Engineer: The target is a pyridoxamine 5'-phosphate oxidase family protein from Desertimonas flava.

Target sequence: MDRNGLEVLAEDECLSLLATAWLGRIGLSIGALPAILPVAYAVDQRTVVFRTVAGSKLDAIGRGEVVCFEVDHADVDTSSGWSVLMVGRASEVTDATELAALDRLGIASWAVAADRYIRLDAAITSGRRVVRAAWPQPTALPRPPEFTRGTGPR

Starting nanobody, numbered sequentially along its chain: QVQLVESGGGSVQPGESLRLSCQASGRSISKFLMAWYRQAPGKQRELVARIFSYGRASYGDSAWGRFTISRDNTRNTVYLQMTSLNVEDTAVYYCNGLDPFRWTGGKVEKYWGRGTQVTVSS

Structure prediction before any mutation:
């Protein structure tokens, strides 16, 4: 448990959870301002790979910048959820053999002309899960979980 | 508790097709990451295909272009359509499921079937 009562996940469990989803968020700085941008991704071994469009804000981070990447999901039926955060350097994949293998991962491509691949090699991977909390009845002031409900595929 | 039972294996000649089925029971697999693995004699178990809860699939190198994984959540079943089989595809094929919302002992719950034998020989 962390200080907020969330269960701390081991790295291998974080990777297992990341493998079940397809949409995440990249956190970065653009002109000294924080930004969060949605990305379609896949897990490749112990890294995360996502697609971008040439000349986009995401394209610029492929030159070795440190970024963060976050995925979370909640399940209404079990009143539980999880989140995973990765922090590390992102770089563009340019090797032709590697690109062919990445094409086989089936990373979603909702952005037109997303033809570049960026790999995040996390220096830090951390995860949390929430389990059903006891709900005070009937007028409780619950403290919200520290995770955000994710969105599914469109 | 989830049980996975594979079926559809058998002996075929090179170039033929087979369709494997994995029937799940106990709970719905609609939120699971489902997969097929295989293990040939004397080799390590390898990933053949995965299908995500939202329907997208990915494939291991040995299956690319020849095999198709699919799921039918209303029947609680996962399929592997195998075409253009060759002798190197001879293996026991295992169904696998991962429930991202269930944990036991700090580990996400994973389920394995007992496997179904596929033999390709002339």

Analyst: All structures and binding effects here are computed predictions, not laboratory measurements.

Engineer: What do Y54M and R56Q do in the binder's CDR2?

Analyst: Predicted binding is about the same, so the starting design stays. Tyr54 rests against the target's Ala21 and Trp22, whereas methionine only grazes Trp22. Gln56 also meets Trp22, but gives up arginine's hydrogen bond to the target's Gly106 backbone and its contact with Ala108. Gains and losses may cancel.

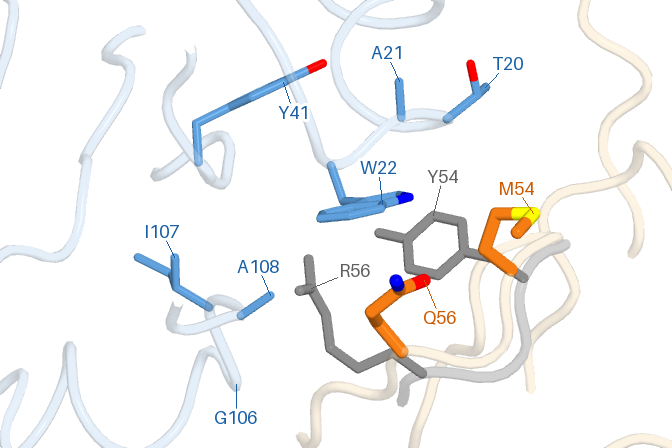
Y54M and R56Q, with old side chains gray, new ones orange, and target residues including Ala21, Trp22 and Gly106 blue. These views use one predicted model apiece and draw its polar contacts as dashes; the discussion ignores those that don't recur across predictions.

Engineer: What about L33F in CDR1?

Analyst: It is predicted to leave binding essentially unchanged and is not kept. Both side chains lie against the target's Ala19 and Thr20, so the larger ring seems to add little.

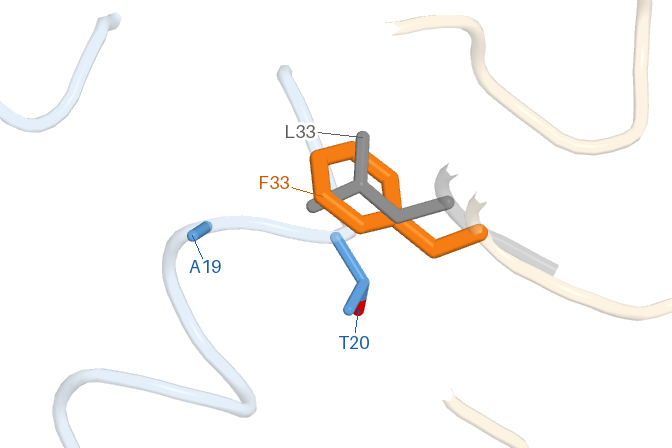
L33F beside target Ala19 and Thr20.

Engineer: And R50W in CDR2 with L98Y in CDR3?

Analyst: That design is expected to be a far weaker binder. Beforehand, Arg50 has no stable target contact and Leu98 only brushes the target's Ser16 and Thr20. The mutant cannot be placed reliably on the target, so contacts do not explain the loss.

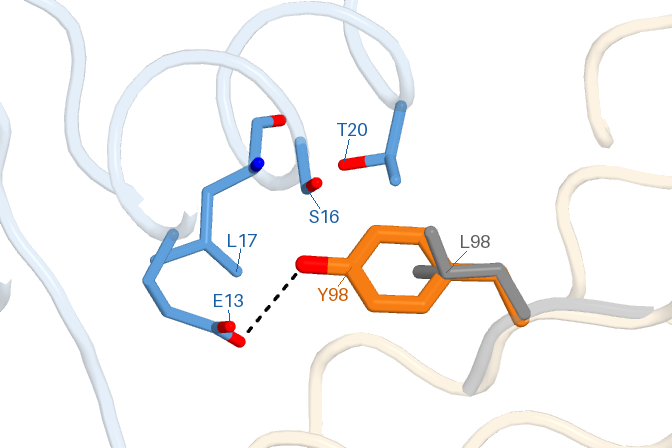
L98Y near target Ser16, Leu17 and Thr20.

Engineer: How do P100D and R102N fare in CDR3?

Analyst: They are predicted to weaken binding. Asp100 keeps proline's contact with target Thr20 and adds hydrogen bonds to His73 and Trp82, while Asn102 loses a faint contact with target Thr78. Binder Lys31 also stops packing against target Asp75. The new bonds may not repay the cost of partly burying a charge or losing proline's rigidity.

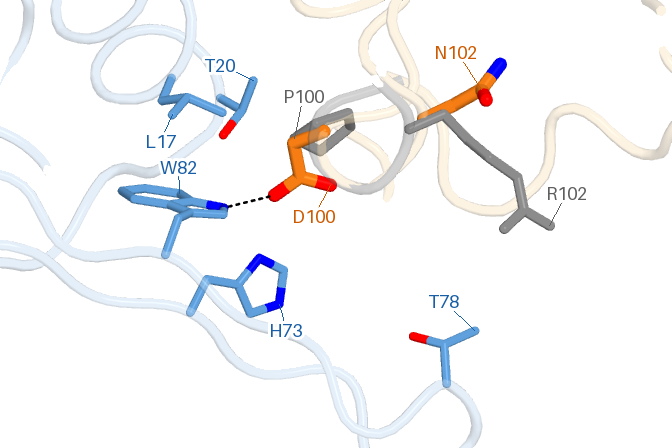
P100D and R102N with target Thr20, His73, Thr78 and Trp82.

Engineer: What happens with Y59K in CDR2 and F101N in CDR3?

Analyst: A weaker binder is expected. Phe101 spreads across the target's His73, Ala74, Asp75 and Trp82, while asparagine reaches only Asp75, albeit with a hydrogen bond. Lys59 loses tyrosine's light touch on target Arg104. The missing phenyl ring is a plausible cause, though this trial does not isolate it.

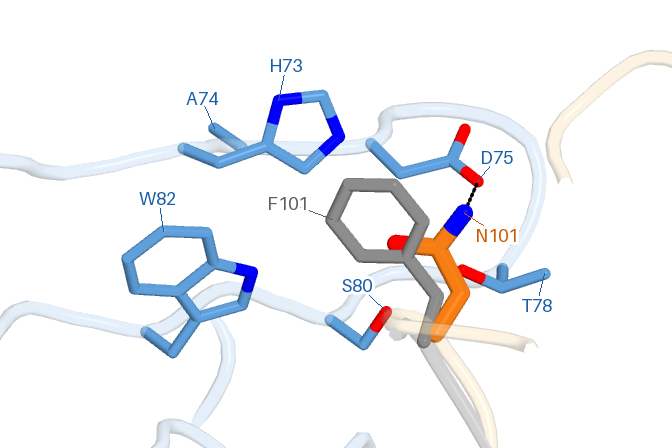
F101N facing target His73, Ala74, Asp75 and Trp82.

Engineer: What does F52N do in CDR2?

Analyst: It is predicted to strengthen binding, giving a new best design so far. Both residues sit against target Thr20, and binder Arg56 loses contact with target Ala108, so the contacts offer no clear explanation. A small polar side chain may better suit the nearby target backbone.

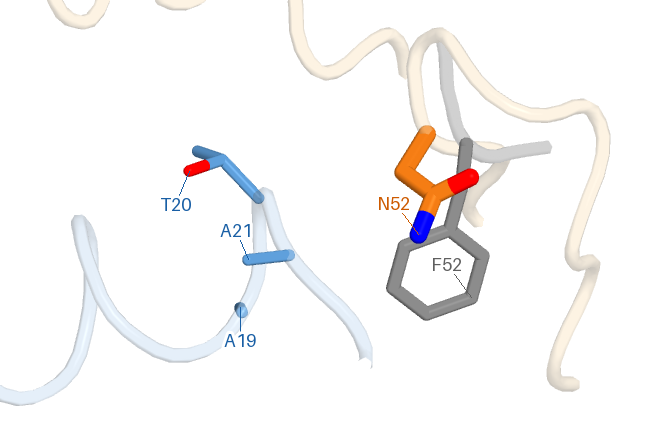
F52N beside target Ala19, Thr20 and Ala21.

Engineer: On that design, what about S58A in CDR2 and V108L in CDR3?

Analyst: The result is expected to be a stronger binder, and both mutations carry forward. Neither Ser58 nor Ala58 steadily touches the target here. Leu108 retains valine's backbone hydrogen bond to target Glu13 and its contact with Leu17, and also packs against Glu13. The longer side chain may fit this helix better, though S58A could contribute.

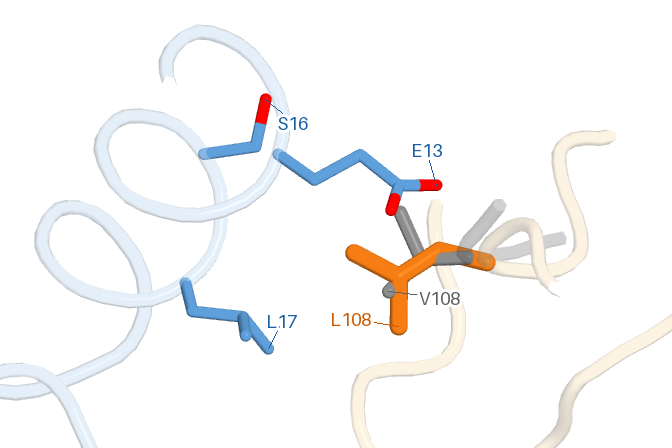
V108L against target Glu13, Ser16 and Leu17.

Engineer: And L33R in CDR1?

Analyst: This mutation is predicted to weaken binding. Leucine covers the target's Ala19 and Thr20, but arginine keeps only Thr20. Binder Asn52 also loses a hydrogen bond to the Ala19 backbone, present in the best design so far. Despite added packing elsewhere, a long charged side chain seems to disturb this patch.

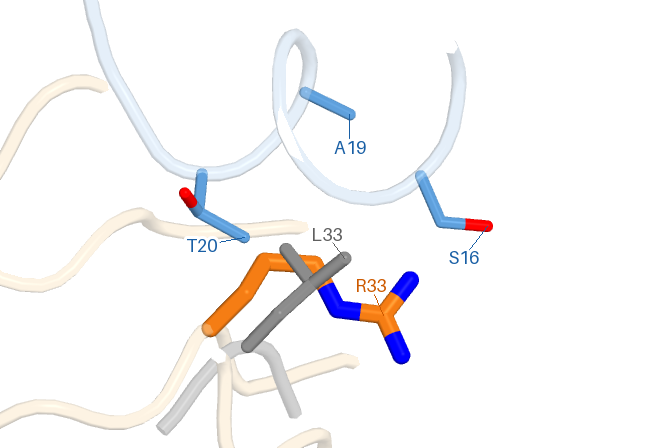
L33R near target Ser16, Ala19 and Thr20.

Engineer: How does Y54R in CDR2 compare?

Analyst: It is expected to be a weaker binder. Tyrosine lies against target Trp22, which arginine hardly reaches, and binder Asn52 again loses its bond to target Ala19. The aromatic contact may help position the loop.

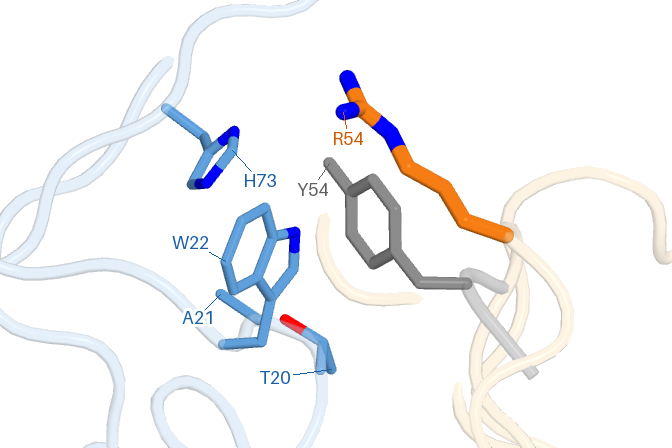
Y54R beside target Ala21 and Trp22.

Engineer: What about F101V alone in CDR3?

Analyst: Binding is predicted to weaken. Valine keeps target Asp75 but loses His73, Ala74, Trp82 and the hydrogen bond from the binder's backbone to Ser80. Binder Lys31 also loses its salt bridge to target Asp77. Being hydrophobic is apparently not enough without the ring's reach.

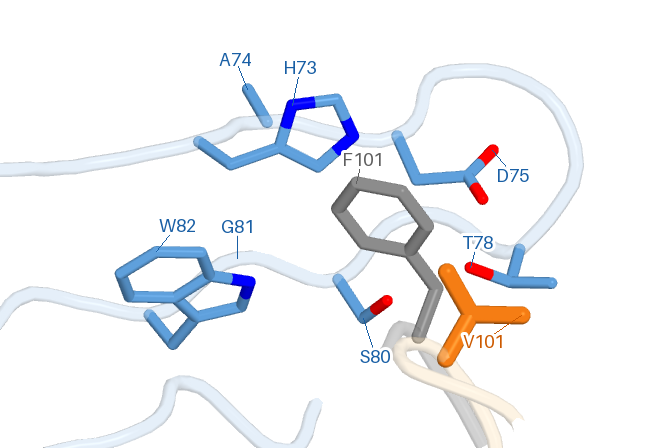
F101V with target His73, Asp75, Ser80 and Trp82.

Engineer: What if N52F is combined with R56Q in CDR2?

Analyst: The pair is predicted to weaken binding greatly. Phe52 touches the target's Ala19 and Thr20 but cannot make asparagine's hydrogen bond to the Ala19 backbone. Arg56 bonds to the backbone of target Tyr41, while Gln56 bonds to that of Gly106. The earlier F52N trial suggests the reversal accounts for at least part of the loss.

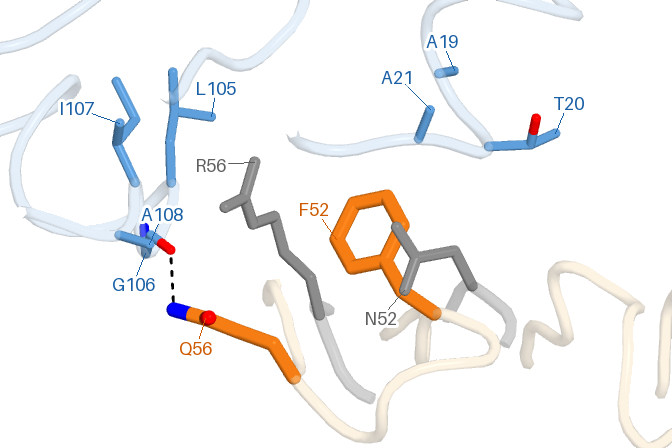
N52F and R56Q with target Ala19, Thr20 and Gly106.

Engineer: And R50I, also in CDR2?

Analyst: A much weaker binder is expected. Arg50 only skims the target's Ala19 and Val43, and isoleucine makes no lasting contact. So small a change does not explain the drop; arginine's charge or length may matter indirectly.

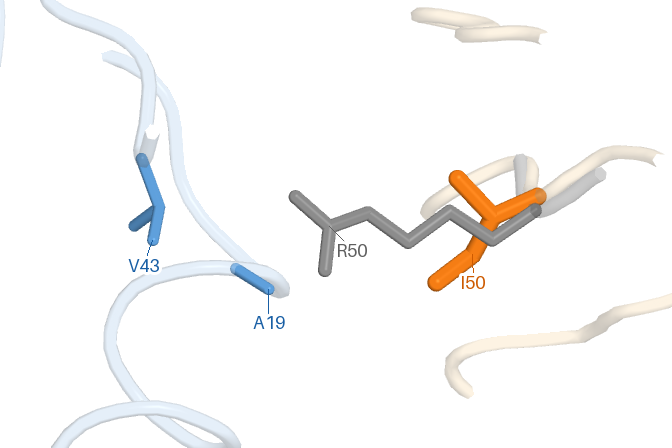
R50I near target Ala19 and Val43.

Engineer: How about A57K in CDR2 with P100S in CDR3?

Analyst: Together they are predicted to weaken binding. Position 57 still grazes target Leu105 and position 100 still meets target Thr20, but binder Lys31 loses its salt bridges to the target's Asp75 and Asp77. Proline may help hold neighboring loops in place, though either mutation could be responsible.

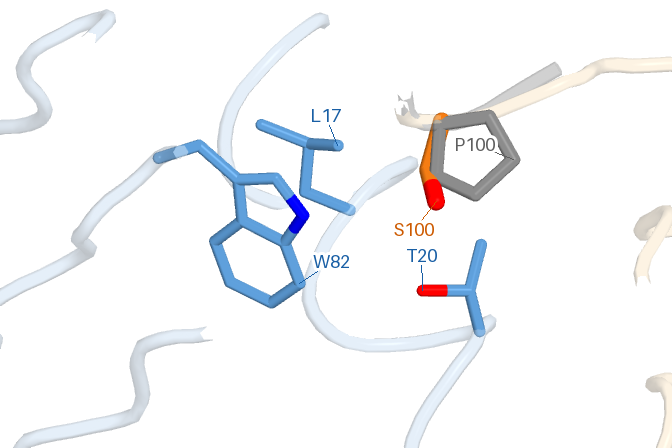
P100S among target Leu17, Thr20 and Trp82.

Engineer: What comes of K31S in CDR1 and F101Y in CDR3?

Analyst: This variant is expected to be a weaker binder. Tyr101 preserves phenylalanine's contacts, whereas Ser31 loses lysine's salt bridges to the target's Asp75 and Asp77. That points to lost charge pairing, without excluding a cost from tyrosine's hydroxyl.

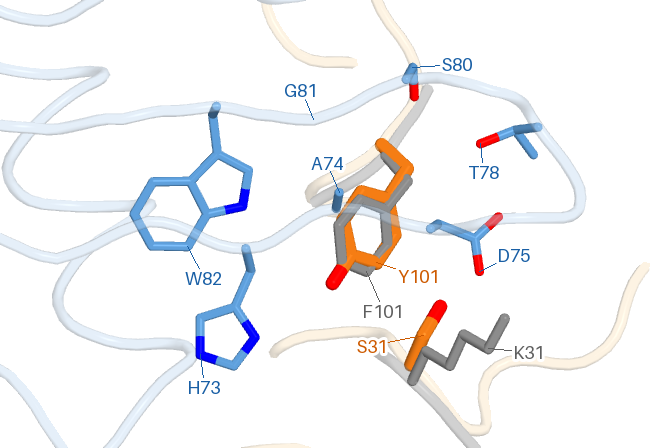
K31S and F101Y with target His73, Asp75 and Trp82.

Engineer: And L33Q in CDR1 with L108E in CDR3?

Analyst: They are predicted to weaken binding sharply. Leu33 covers the target's Ala19 and Thr20, and Leu108 its Glu13 and Leu17. The mutant has no trustworthy binding geometry, so its contacts are unknown. Losing hydrophobic packing and placing an acid near Glu13 could both hurt.

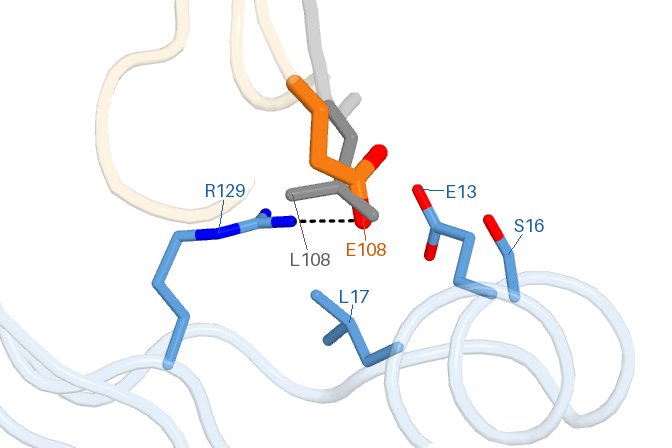
L108E near target Glu13, Leu17 and Arg129.

Engineer: What do R56Q and A57F do in CDR2?

Analyst: They are predicted to strengthen binding, and both join the best design so far. Gln56 keeps arginine's hydrogen bond to the target's Tyr41 backbone. Where alanine only brushes target Leu105, Phe57 lies across Arg104, Leu105 and Gly106. Binder Arg50 now packs against target Ala19, while binder Asn52 and Tyr59 gain hydrogen bonds to the target backbone at Ala21 and Arg104, respectively. The ring may settle the whole loop, though neither mutation appears alone.

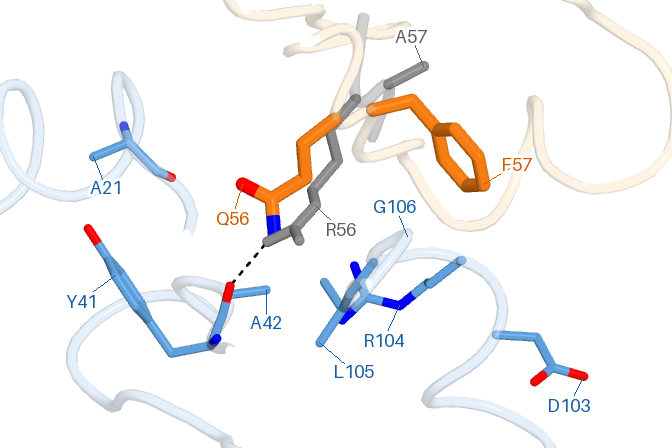
R56Q and A57F with target Tyr41, Arg104, Leu105 and Gly106.

Engineer: What about Y59W in CDR2 with F101N in CDR3?

Analyst: That combination is expected to be a weaker binder. Trp59 touches target Arg104 but lacks Tyr59's backbone hydrogen bonds to it, and binder Phe57 loses its packing. Asn101 keeps only target Asp75, giving up His73, Ala74, Trp82 and the bonds to Thr78 and Ser80. Both sites probably contribute.

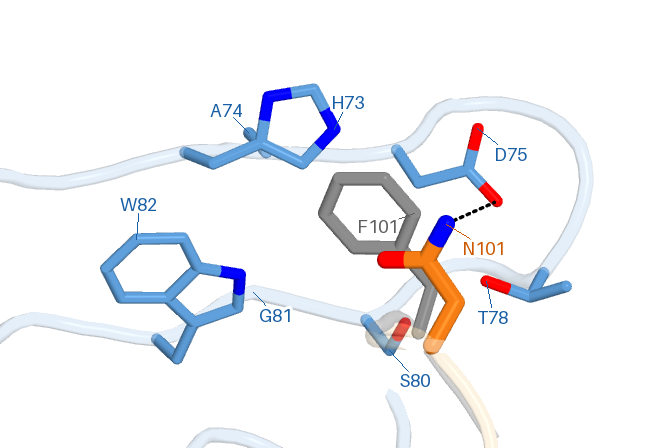
F101N with target His73, Asp75, Thr78, Ser80 and Trp82.

Engineer: Which design is best overall?

Analyst: The one carrying F52N, R56Q, A57F, S58A and V108L. It is expected to be a far stronger binder than the start, and its interface is modelled with confidence.

Final sequence: QVQLVESGGGSVQPGESLRLSCQASGRSISKFLMAWYRQAPGKQRELVARINSYGQFAYGDSAWGRFTISRDNTRNTVYLQMTSLNVEDTAVYYCNGLDPFRWTGGKLEKYWGRGTQVTVSS

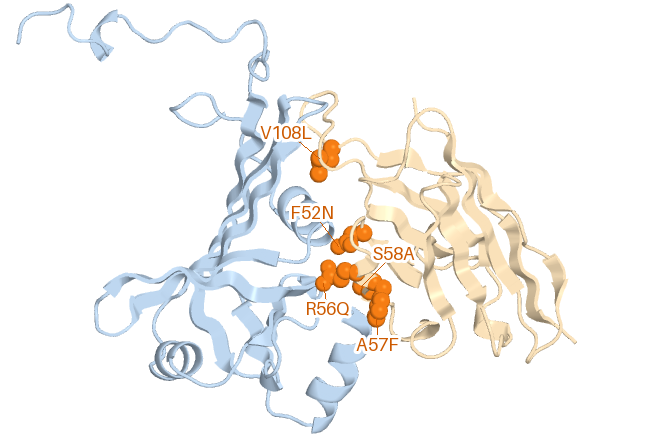
The final complex, with the target pale blue, the binder pale orange and side chains that differ from the start as orange spheres.

Engineer: What does this target want from a binder?

Analyst: The predictions favor hydrophobic side chains along the target's Glu13 to Thr20 stretch, supplied by binder Leu33, Pro100 and Leu108. They also favor a ring at binder position 101, against the target's His73 and Trp82, and a positive charge at binder position 31, facing Asp75 and Asp77.

In CDR2, they favor polar side chains that bond to the target backbone: Arg50 to Val43, Asn52 to Ala19 and Ala21, and Gln56 to Tyr41. Aromatic packing accompanies these, with binder Tyr54 on target Trp22 and binder Phe57 across target Arg104 to Gly106.

Single mutations argue against arginine at binder positions 33 and 54, isoleucine at 50, phenylalanine at 52 and valine at 101. Less certainly, paired mutations argue against replacing Lys31, Tyr59 or Pro100, or putting an acid at 108.